# Side-chain edits at the interface of a minibinder and a DUF222 protein

The starting design is a 71-residue helical minibinder that lays its second and third helices against a largely helical surface of the target, a DUF222 domain-containing protein from Mycobacteriales.

Target: MTLIMNKQLAWELADQLGADMSDEERTAVFVTLGSGDHTAAIHRLINIATKCRHSLPIGTAKRFHAWAHAHHLQDRYAQILARIEAACITEAGLMHEARDGVRATDL

Starting design: MREEIERLIREYEEVLKTFDLEAAEKLLRKVDRFYQENKDKMSDKQKSIVRSLLSSLASRIQKIREYERSQ

Modelled complex:
């Protein structure tokens, strides 16, 4: 995984949370992104998403899951990663339910 | 798209001439909305420019807020 993928994930998370962030949260996120510390930005964005119980699109959640494993952060995010894994099983559609996988990924 | 981004840059340059928190916050919201509505139509270069405006405005706002707290 390249350093460019950290930047891409950080901005993708910021894009998804967008209007759900307060003005103060948005400002802090943009300052962190501008500093180039994309790992810190990702941590901040995930904390915001968890606090607000924001549902991420399953594609974004999968990219965060891959990012966390690539950076050996499985222990830090264990509960979130378990929820993402469960949502991925539901999305596979083996249970014949037409559910949006995003709805099953509460952070 | 290019013309709209150039206008935002000029507004940013005007904001830099003042220490007006409300003006900076208003412009940040305007740039953020513009970005959210148009990012799928932007080139990578255009996205980089607009993202720089977002981060620069955010840093400016933080500095103004810190100054006001120290008064």
């Amino acid at each position: 995984m390249t350093l460019i993928m950290n930047k891409q994930l950080a901005w993708e998370l910021a894009d998804q949370l967008g209007a759900d962030m307060s003005d103060e949260e948005r400002t802090a996120v943009f300052v962190t992104l501008g500093s180039g510390d994309h790992t810190a930005a990702i941590h901040r964005l995930i904390n915001i998403a968890t606090k607000c119980r924001h549902s991420l699109p399953i594609g974004t959640a999968k990219r965060f899951h891959a990012w966390a494993h690539a950076h050996h952060l499985q222990d830090r995010y264990a509960q979130i990663l378990a929820r993402i894994e469960a949502a991925c099983i539901t999305e596979a559609g083996l249970m014949h339910e037409a559910r949006d996988g995003v709805r099953a990924t509460d952070l | 798209m290019r013309e709209e981004i150039e206008r935002l840059i000029r507004e940013y340059e005007e904001v830099l001439k003042t220490f007006d928190l409300e003006a900076a916050e208003k412009l940040l919201r305007k740039v953020d909305r513009f970005y959210q509505e148009n990012k799928d139509k932007m080139s990578d270069k255009q996205k980089s420019i607009v993202r720089s405006l977002l981060s620069s405005l955010a840093s400016r706002i933080q500095k103004i807020r810190e100054y006001e707290r120290s008064q």

On binder helix 3, R51, L54, A58, I61 and Q62 cover a mostly nonpolar patch formed by target W11, T27, F30 and V31. Helix 2 is more polar: R29 and D32 form salt bridges with target D23 and R26 respectively, while Y35 and K39 rest against target D15 and L28 meets target F30.

All structures and effects reported here are computed, not measured. Residues belong to the binder unless marked as the target's.

## Round 1: A58V

Predicted binding after A58V deteriorates sharply. A58 sits against target T27, F30 and V31, and with valine the binder has no reliable placement. The site probably lacks room for a branched side chain, and alanine stays.

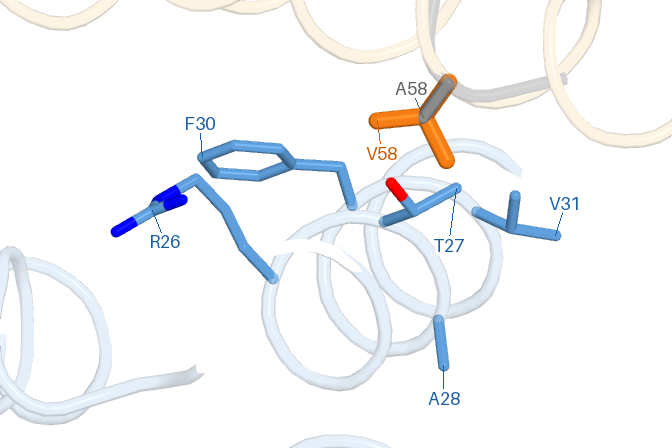
A58V overlaid on the earlier pose near target T27, F30 and V31, with the old side chain gray, the new one orange and target residues blue. Each close-up shows one of several predicted models, with close polar atoms joined by dashes; the text counts only contacts that most of the models share.

## Round 2: Q36R

Compared with the running best, Q36R produces tighter predicted binding and is kept. Glutamine only grazes target D15, whereas arginine lies against target G18. Its longer reach may outweigh the cost of approaching the similarly charged target R26.

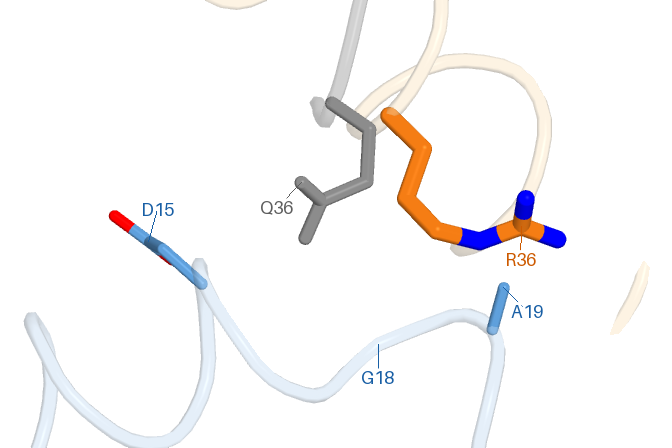
Q36R beside target D15, G18 and A19.

## Round 3: L54S

The expected effect of L54S on affinity is strongly detrimental. L54 covers target F30 in the running best, and the serine variant has no dependable pose. A small polar group presumably leaves the aromatic ring poorly covered, and leucine is retained.

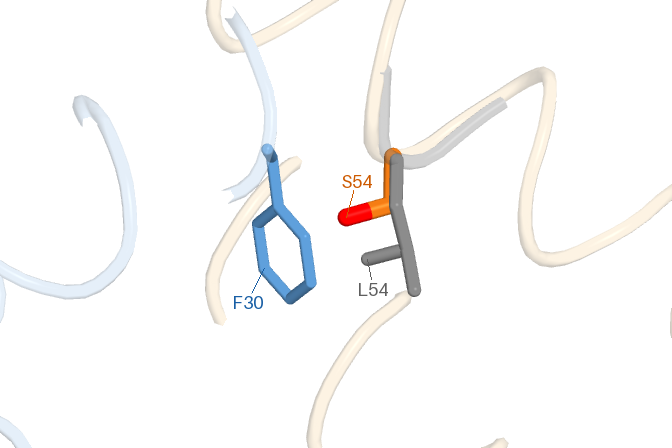
L54S overlaid on the earlier pose, with target F30.

## Round 4: E25Q+S56T

Modelled binding improves after E25Q+S56T, and both edits carry forward. Q25 rests against target D23, where E25 had no lasting contact; position 56 stays off the interface. Removing a negative charge near an aspartate plausibly helps, though neither edit is tested alone.

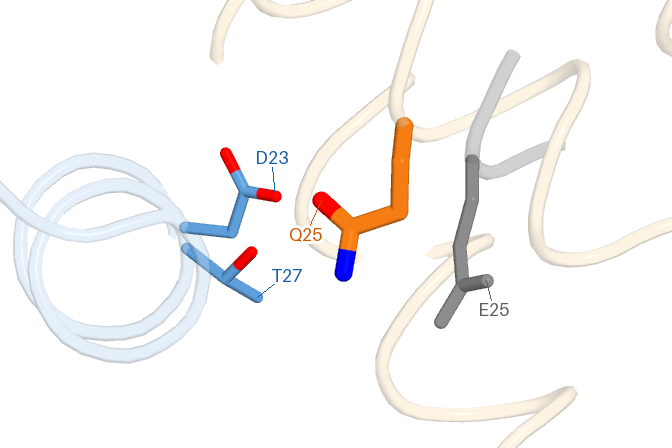
E25Q beside target D23 and T27.

## Round 5: R36E+L54A

R36E+L54A produces much looser predicted binding than the running best and is dropped. R36 had contacted target D15 and G18, and L54 target W11 and F30; the variant's placement is uncertain. Charge repulsion at target D15, lost nonpolar contact or both could be responsible.

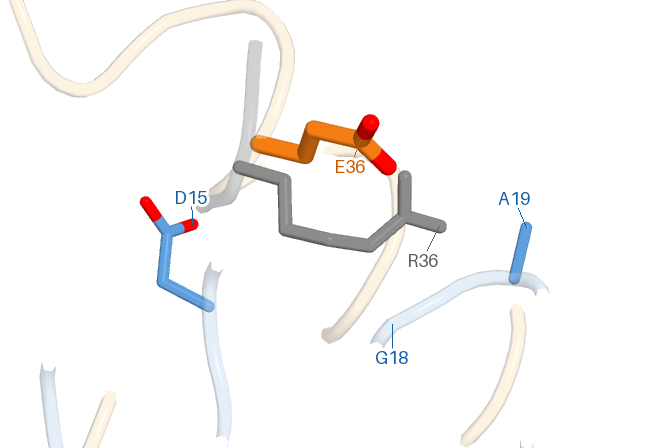
R36E beside target D15, G18 and A19.

## Round 6: L54W+A58F

The computed effect of L54W+A58F on affinity is severely detrimental, and the pair is discarded. No credible pose replaces the fit of L54 on target W11 and F30 and of A58 on target T27, F30 and V31. The large rings probably overfill this patch.

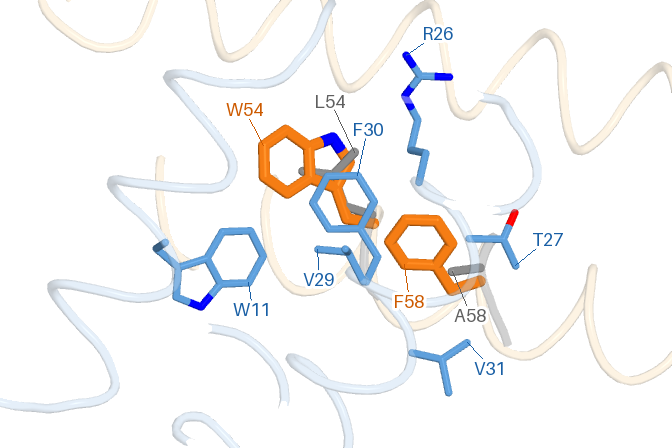
L54W+A58F overlaid on the earlier pose, with target W11, T27, F30 and V31.

## Round 7: R29E+Y35M+Q62I

Predicted binding deteriorates after R29E+Y35M+Q62I, so the running best stands. E29 gives up the salt bridge to target D23 and only brushes target R26. M35 grazes target D15, where Y35 had by now no stable contact, and position 62 moves from target V31 to T27. K39 also loses its packing against target D15. The broken salt bridge is a plausible cause, but it is not isolated.

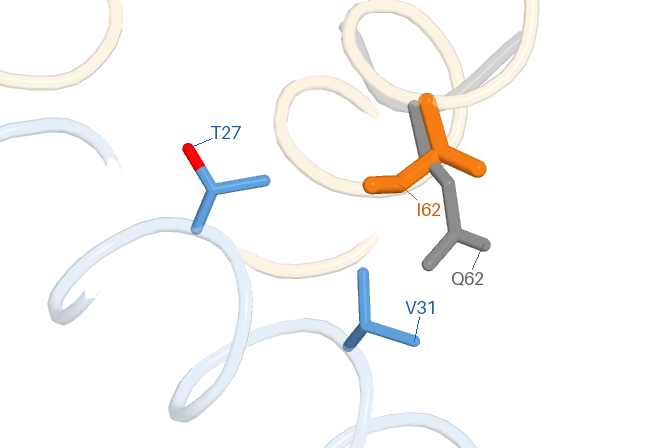
Q62I beside target T27 and V31.

## Round 8: L54F

Relative to the running best, L54F gives far looser modelled binding and is rejected. Leucine fits against target W11 and F30, while phenylalanine leaves the complex poorly defined. Given the serine result, this position appears to need the size and shape of leucine as well as its nonpolar character.

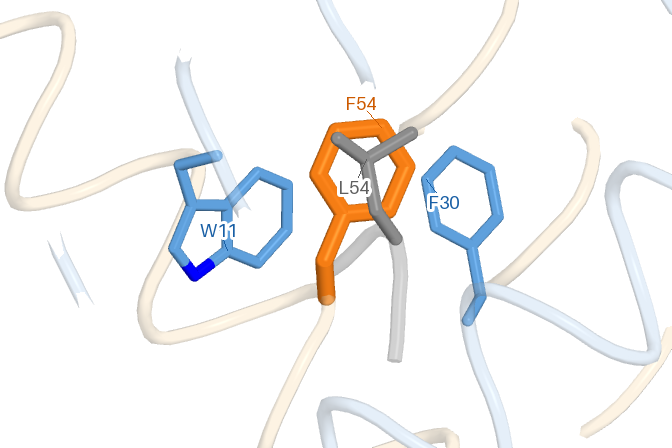
L54F beside target W11 and F30.

## Round 9: D32M

Essentially no effect on affinity is expected from D32M, and aspartate stays. Methionine keeps contact with target F30 but loses the salt bridge to target R26, and R36 leaves target G18. Nonpolar contact with the ring may offset these losses.

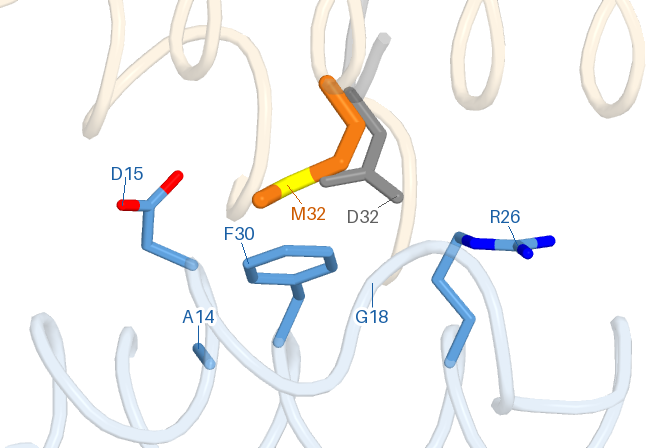
D32M near target G18, R26 and F30.

## Round 10: K39H

Computed binding deteriorates after K39H, which is not adopted. Lysine forms a salt bridge with target D15, which the shorter, mostly neutral histidine hardly reaches. R36 also loses target D15 and approaches target R26. This acidic site seems to prefer a long, positively charged partner.

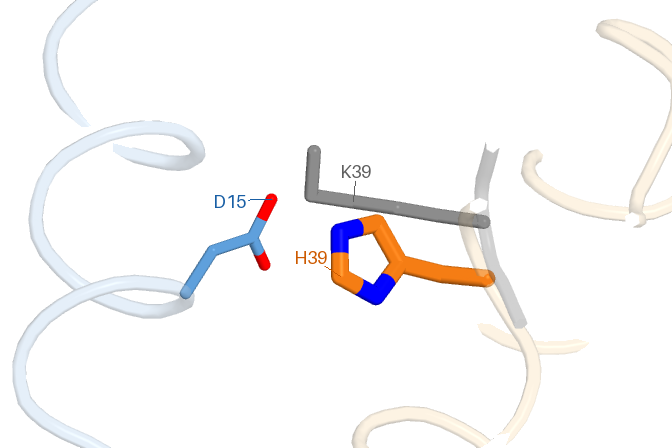
K39H beside target D15.

## Round 11: D32L+R36Y+I61M

D32L+R36Y+I61M produces much looser predicted binding than the running best and is set aside. L32 still touches target R26 and F30, without the salt bridge. Y36 hydrogen-bonds to the backbone of target A14 and lies against target G18, R26 and F30, while position 61 trades target T27 for V31.

The whole binder shifts. R33 and R51 gain salt bridges to target D23 and D15 respectively, and Y35 hydrogen-bonds to target D15, but L28 leaves target R26 and F30, and R29 loses its pairing with target D23. The new polar contacts apparently do not repay the disturbed fit.

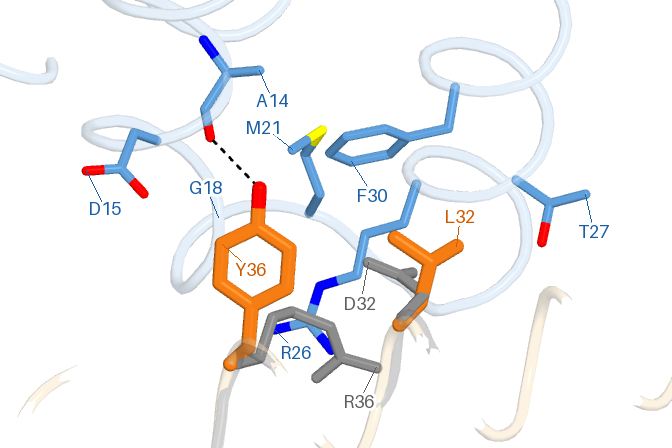
D32L+R36Y near target A14, G18, R26 and F30, with the old binder overlaid on the new pose.

## Round 12: K30D

The predicted effect of K30D on affinity is beneficial, and it joins the running best. Neither side chain holds a contact with the target, and the only new feature is R36 nearing the like-charged target R26. The contacts do not explain the gain.

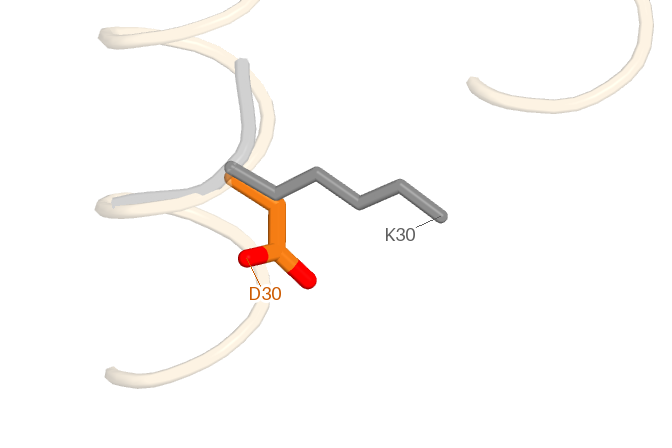
K30D, with no target residue near enough to draw.

## Round 13: M1P+K41R+S55P

Modelled binding improves after M1P+K41R+S55P, and all three are kept. Positions 1 and 41 remain off the interface. S55 only skims target W11, F30, L33 and G34, whereas P55 settles against target W11 and G34. Although proline often strains helices, its compact nonpolar ring may suit this spot; its share of the gain is unknown.

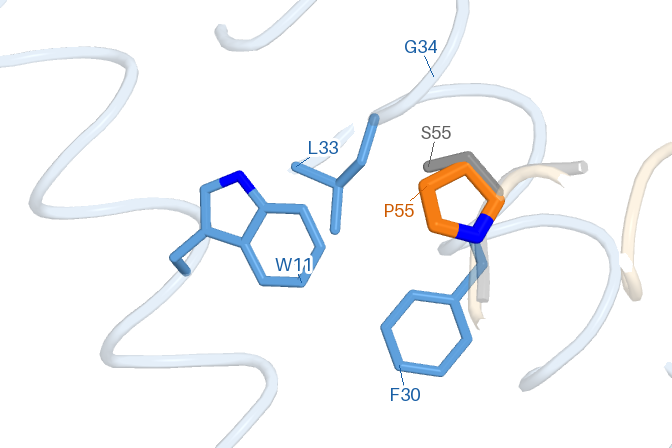
S55P beside target W11, F30, L33 and G34.

## Round 14: L28I+Q62I

Against the running best, L28I+Q62I gives far looser computed binding and is dropped. L28 had rested on target R26 and Q62 on target V31, and the variant cannot be placed reliably. Isoleucine branches next to the backbone, which may fit badly at either site.

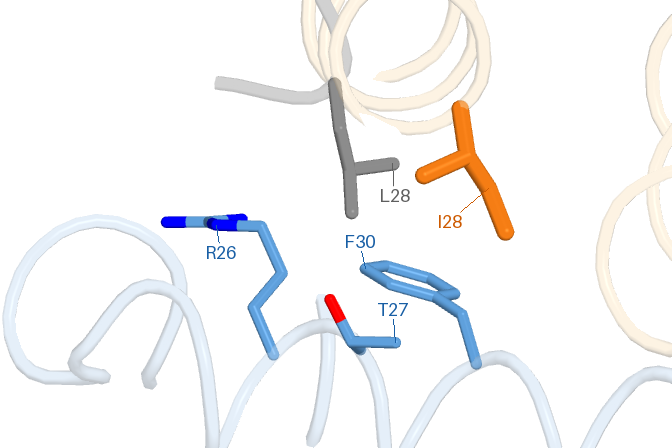
L28I beside target R26, T27 and F30.

## Round 15: D32I

The expected effect of D32I on affinity is strongly detrimental, so D32 remains. Aspartate pairs with target R26 and touches target F30; isoleucine yields no convincing complex. Because methionine lost the same salt bridge without penalty in an earlier design, the branched shape is the likelier problem.

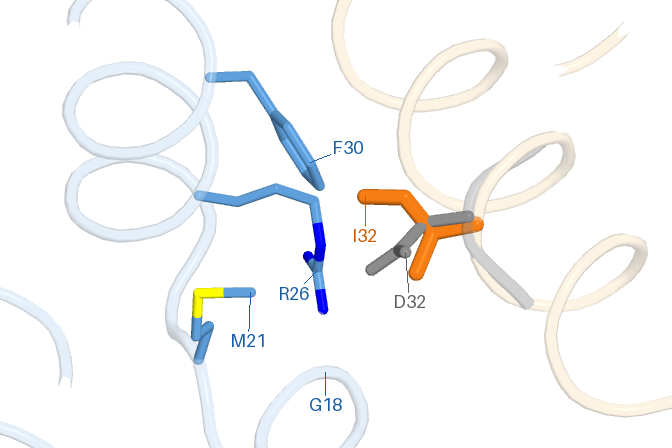
D32I overlaid on the earlier pose, with target R26 and F30.

## Round 16: L28I+R29Y+D32A

Predicted binding deteriorates greatly after L28I+R29Y+D32A, and none is kept. The edits alter the packing against target R26 and remove the charges that paired with target D23 and R26. With the pose now uncertain, their contributions cannot be separated.

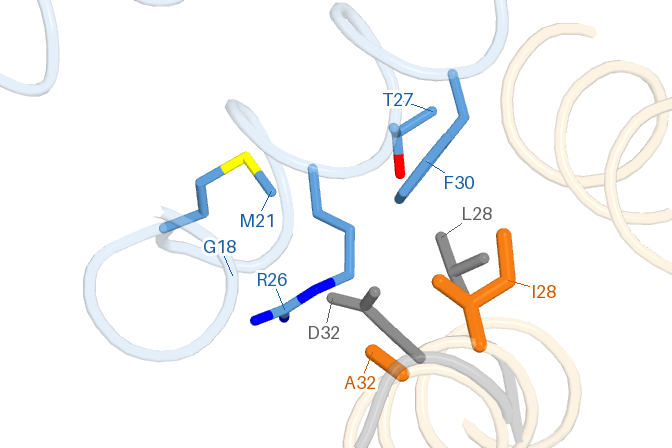
L28I+D32A overlaid on the earlier pose, with target R26, T27 and F30.

## Round 17: L28R+K39E+P55N

L28R+K39E+P55N produces much looser modelled binding, leaving the running best unchanged. No trustworthy pose emerges. In the earlier arrangement, R28 would face target R26 and E39 target D15, so like charges may repel, while polar N55 would replace proline against target W11 and G34.

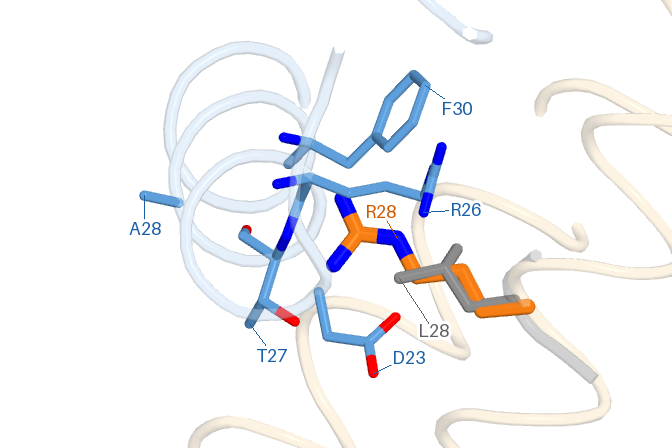
L28R overlaid on the earlier pose, with target D23, R26 and F30.

## Round 18: P55F+A58E+I61F

The computed effect of P55F+A58E+I61F on affinity is severely detrimental, and the set is rejected. The replaced residues together covered target W11, T27, F30, V31 and G34, and the variant finds no well-defined position. Added bulk and a buried charge at position 58 are both plausible causes.

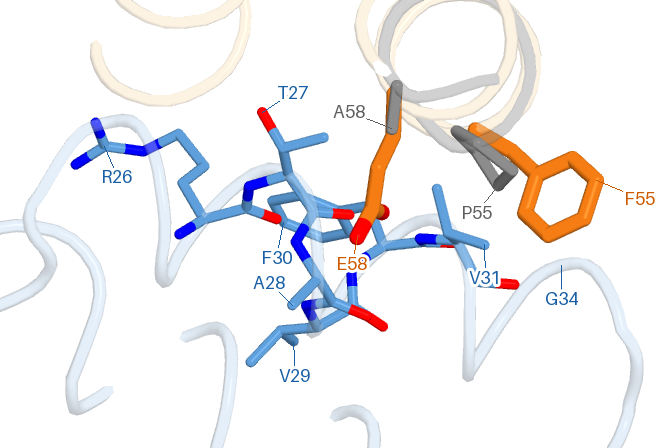
P55F+A58E overlaid on the earlier pose, with target T27, F30, V31 and G34.

## The final design and what the target favors

The best design overall comes from round 13 and carries M1P+E25Q+K30D+Q36R+K41R+S55P+S56T. Its predicted binding is far better than that of the starting design, and its interface is modelled with confidence.

Final design: PREEIERLIREYEEVLKTFDLEAAQKLLRDVDRFYRENKDRMSDKQKSIVRSLLPTLASRIQKIREYERSQ

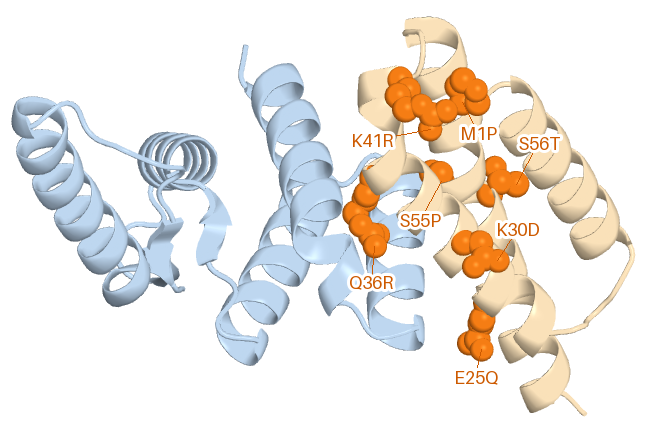
The final complex, with the target pale blue, the binder pale orange and side chains that differ from the start as orange spheres.

On helix 3, the predictions favor a close, mostly nonpolar fit over target W11, T27, F30 and V31. The clearest preferences are leucine at 54, where serine and phenylalanine both fare badly, and a small alanine at 58. R51, P55, I61 and Q62 complete this face, although none is tested alone.

On helix 2, they favor long, positive side chains at 36 and 39 near target D15. Combined edits also suggest neutral Q25 and positive R29 beside target D23, and leucine at 28 against target R26. Position 32 accepts aspartate, which pairs with target R26, or flexible methionine against target F30.

The predictions argue against extra bulk at 54 and 58, isoleucine at 32 and histidine at 39. Less directly, they discourage acidic side chains facing target D15 or D23.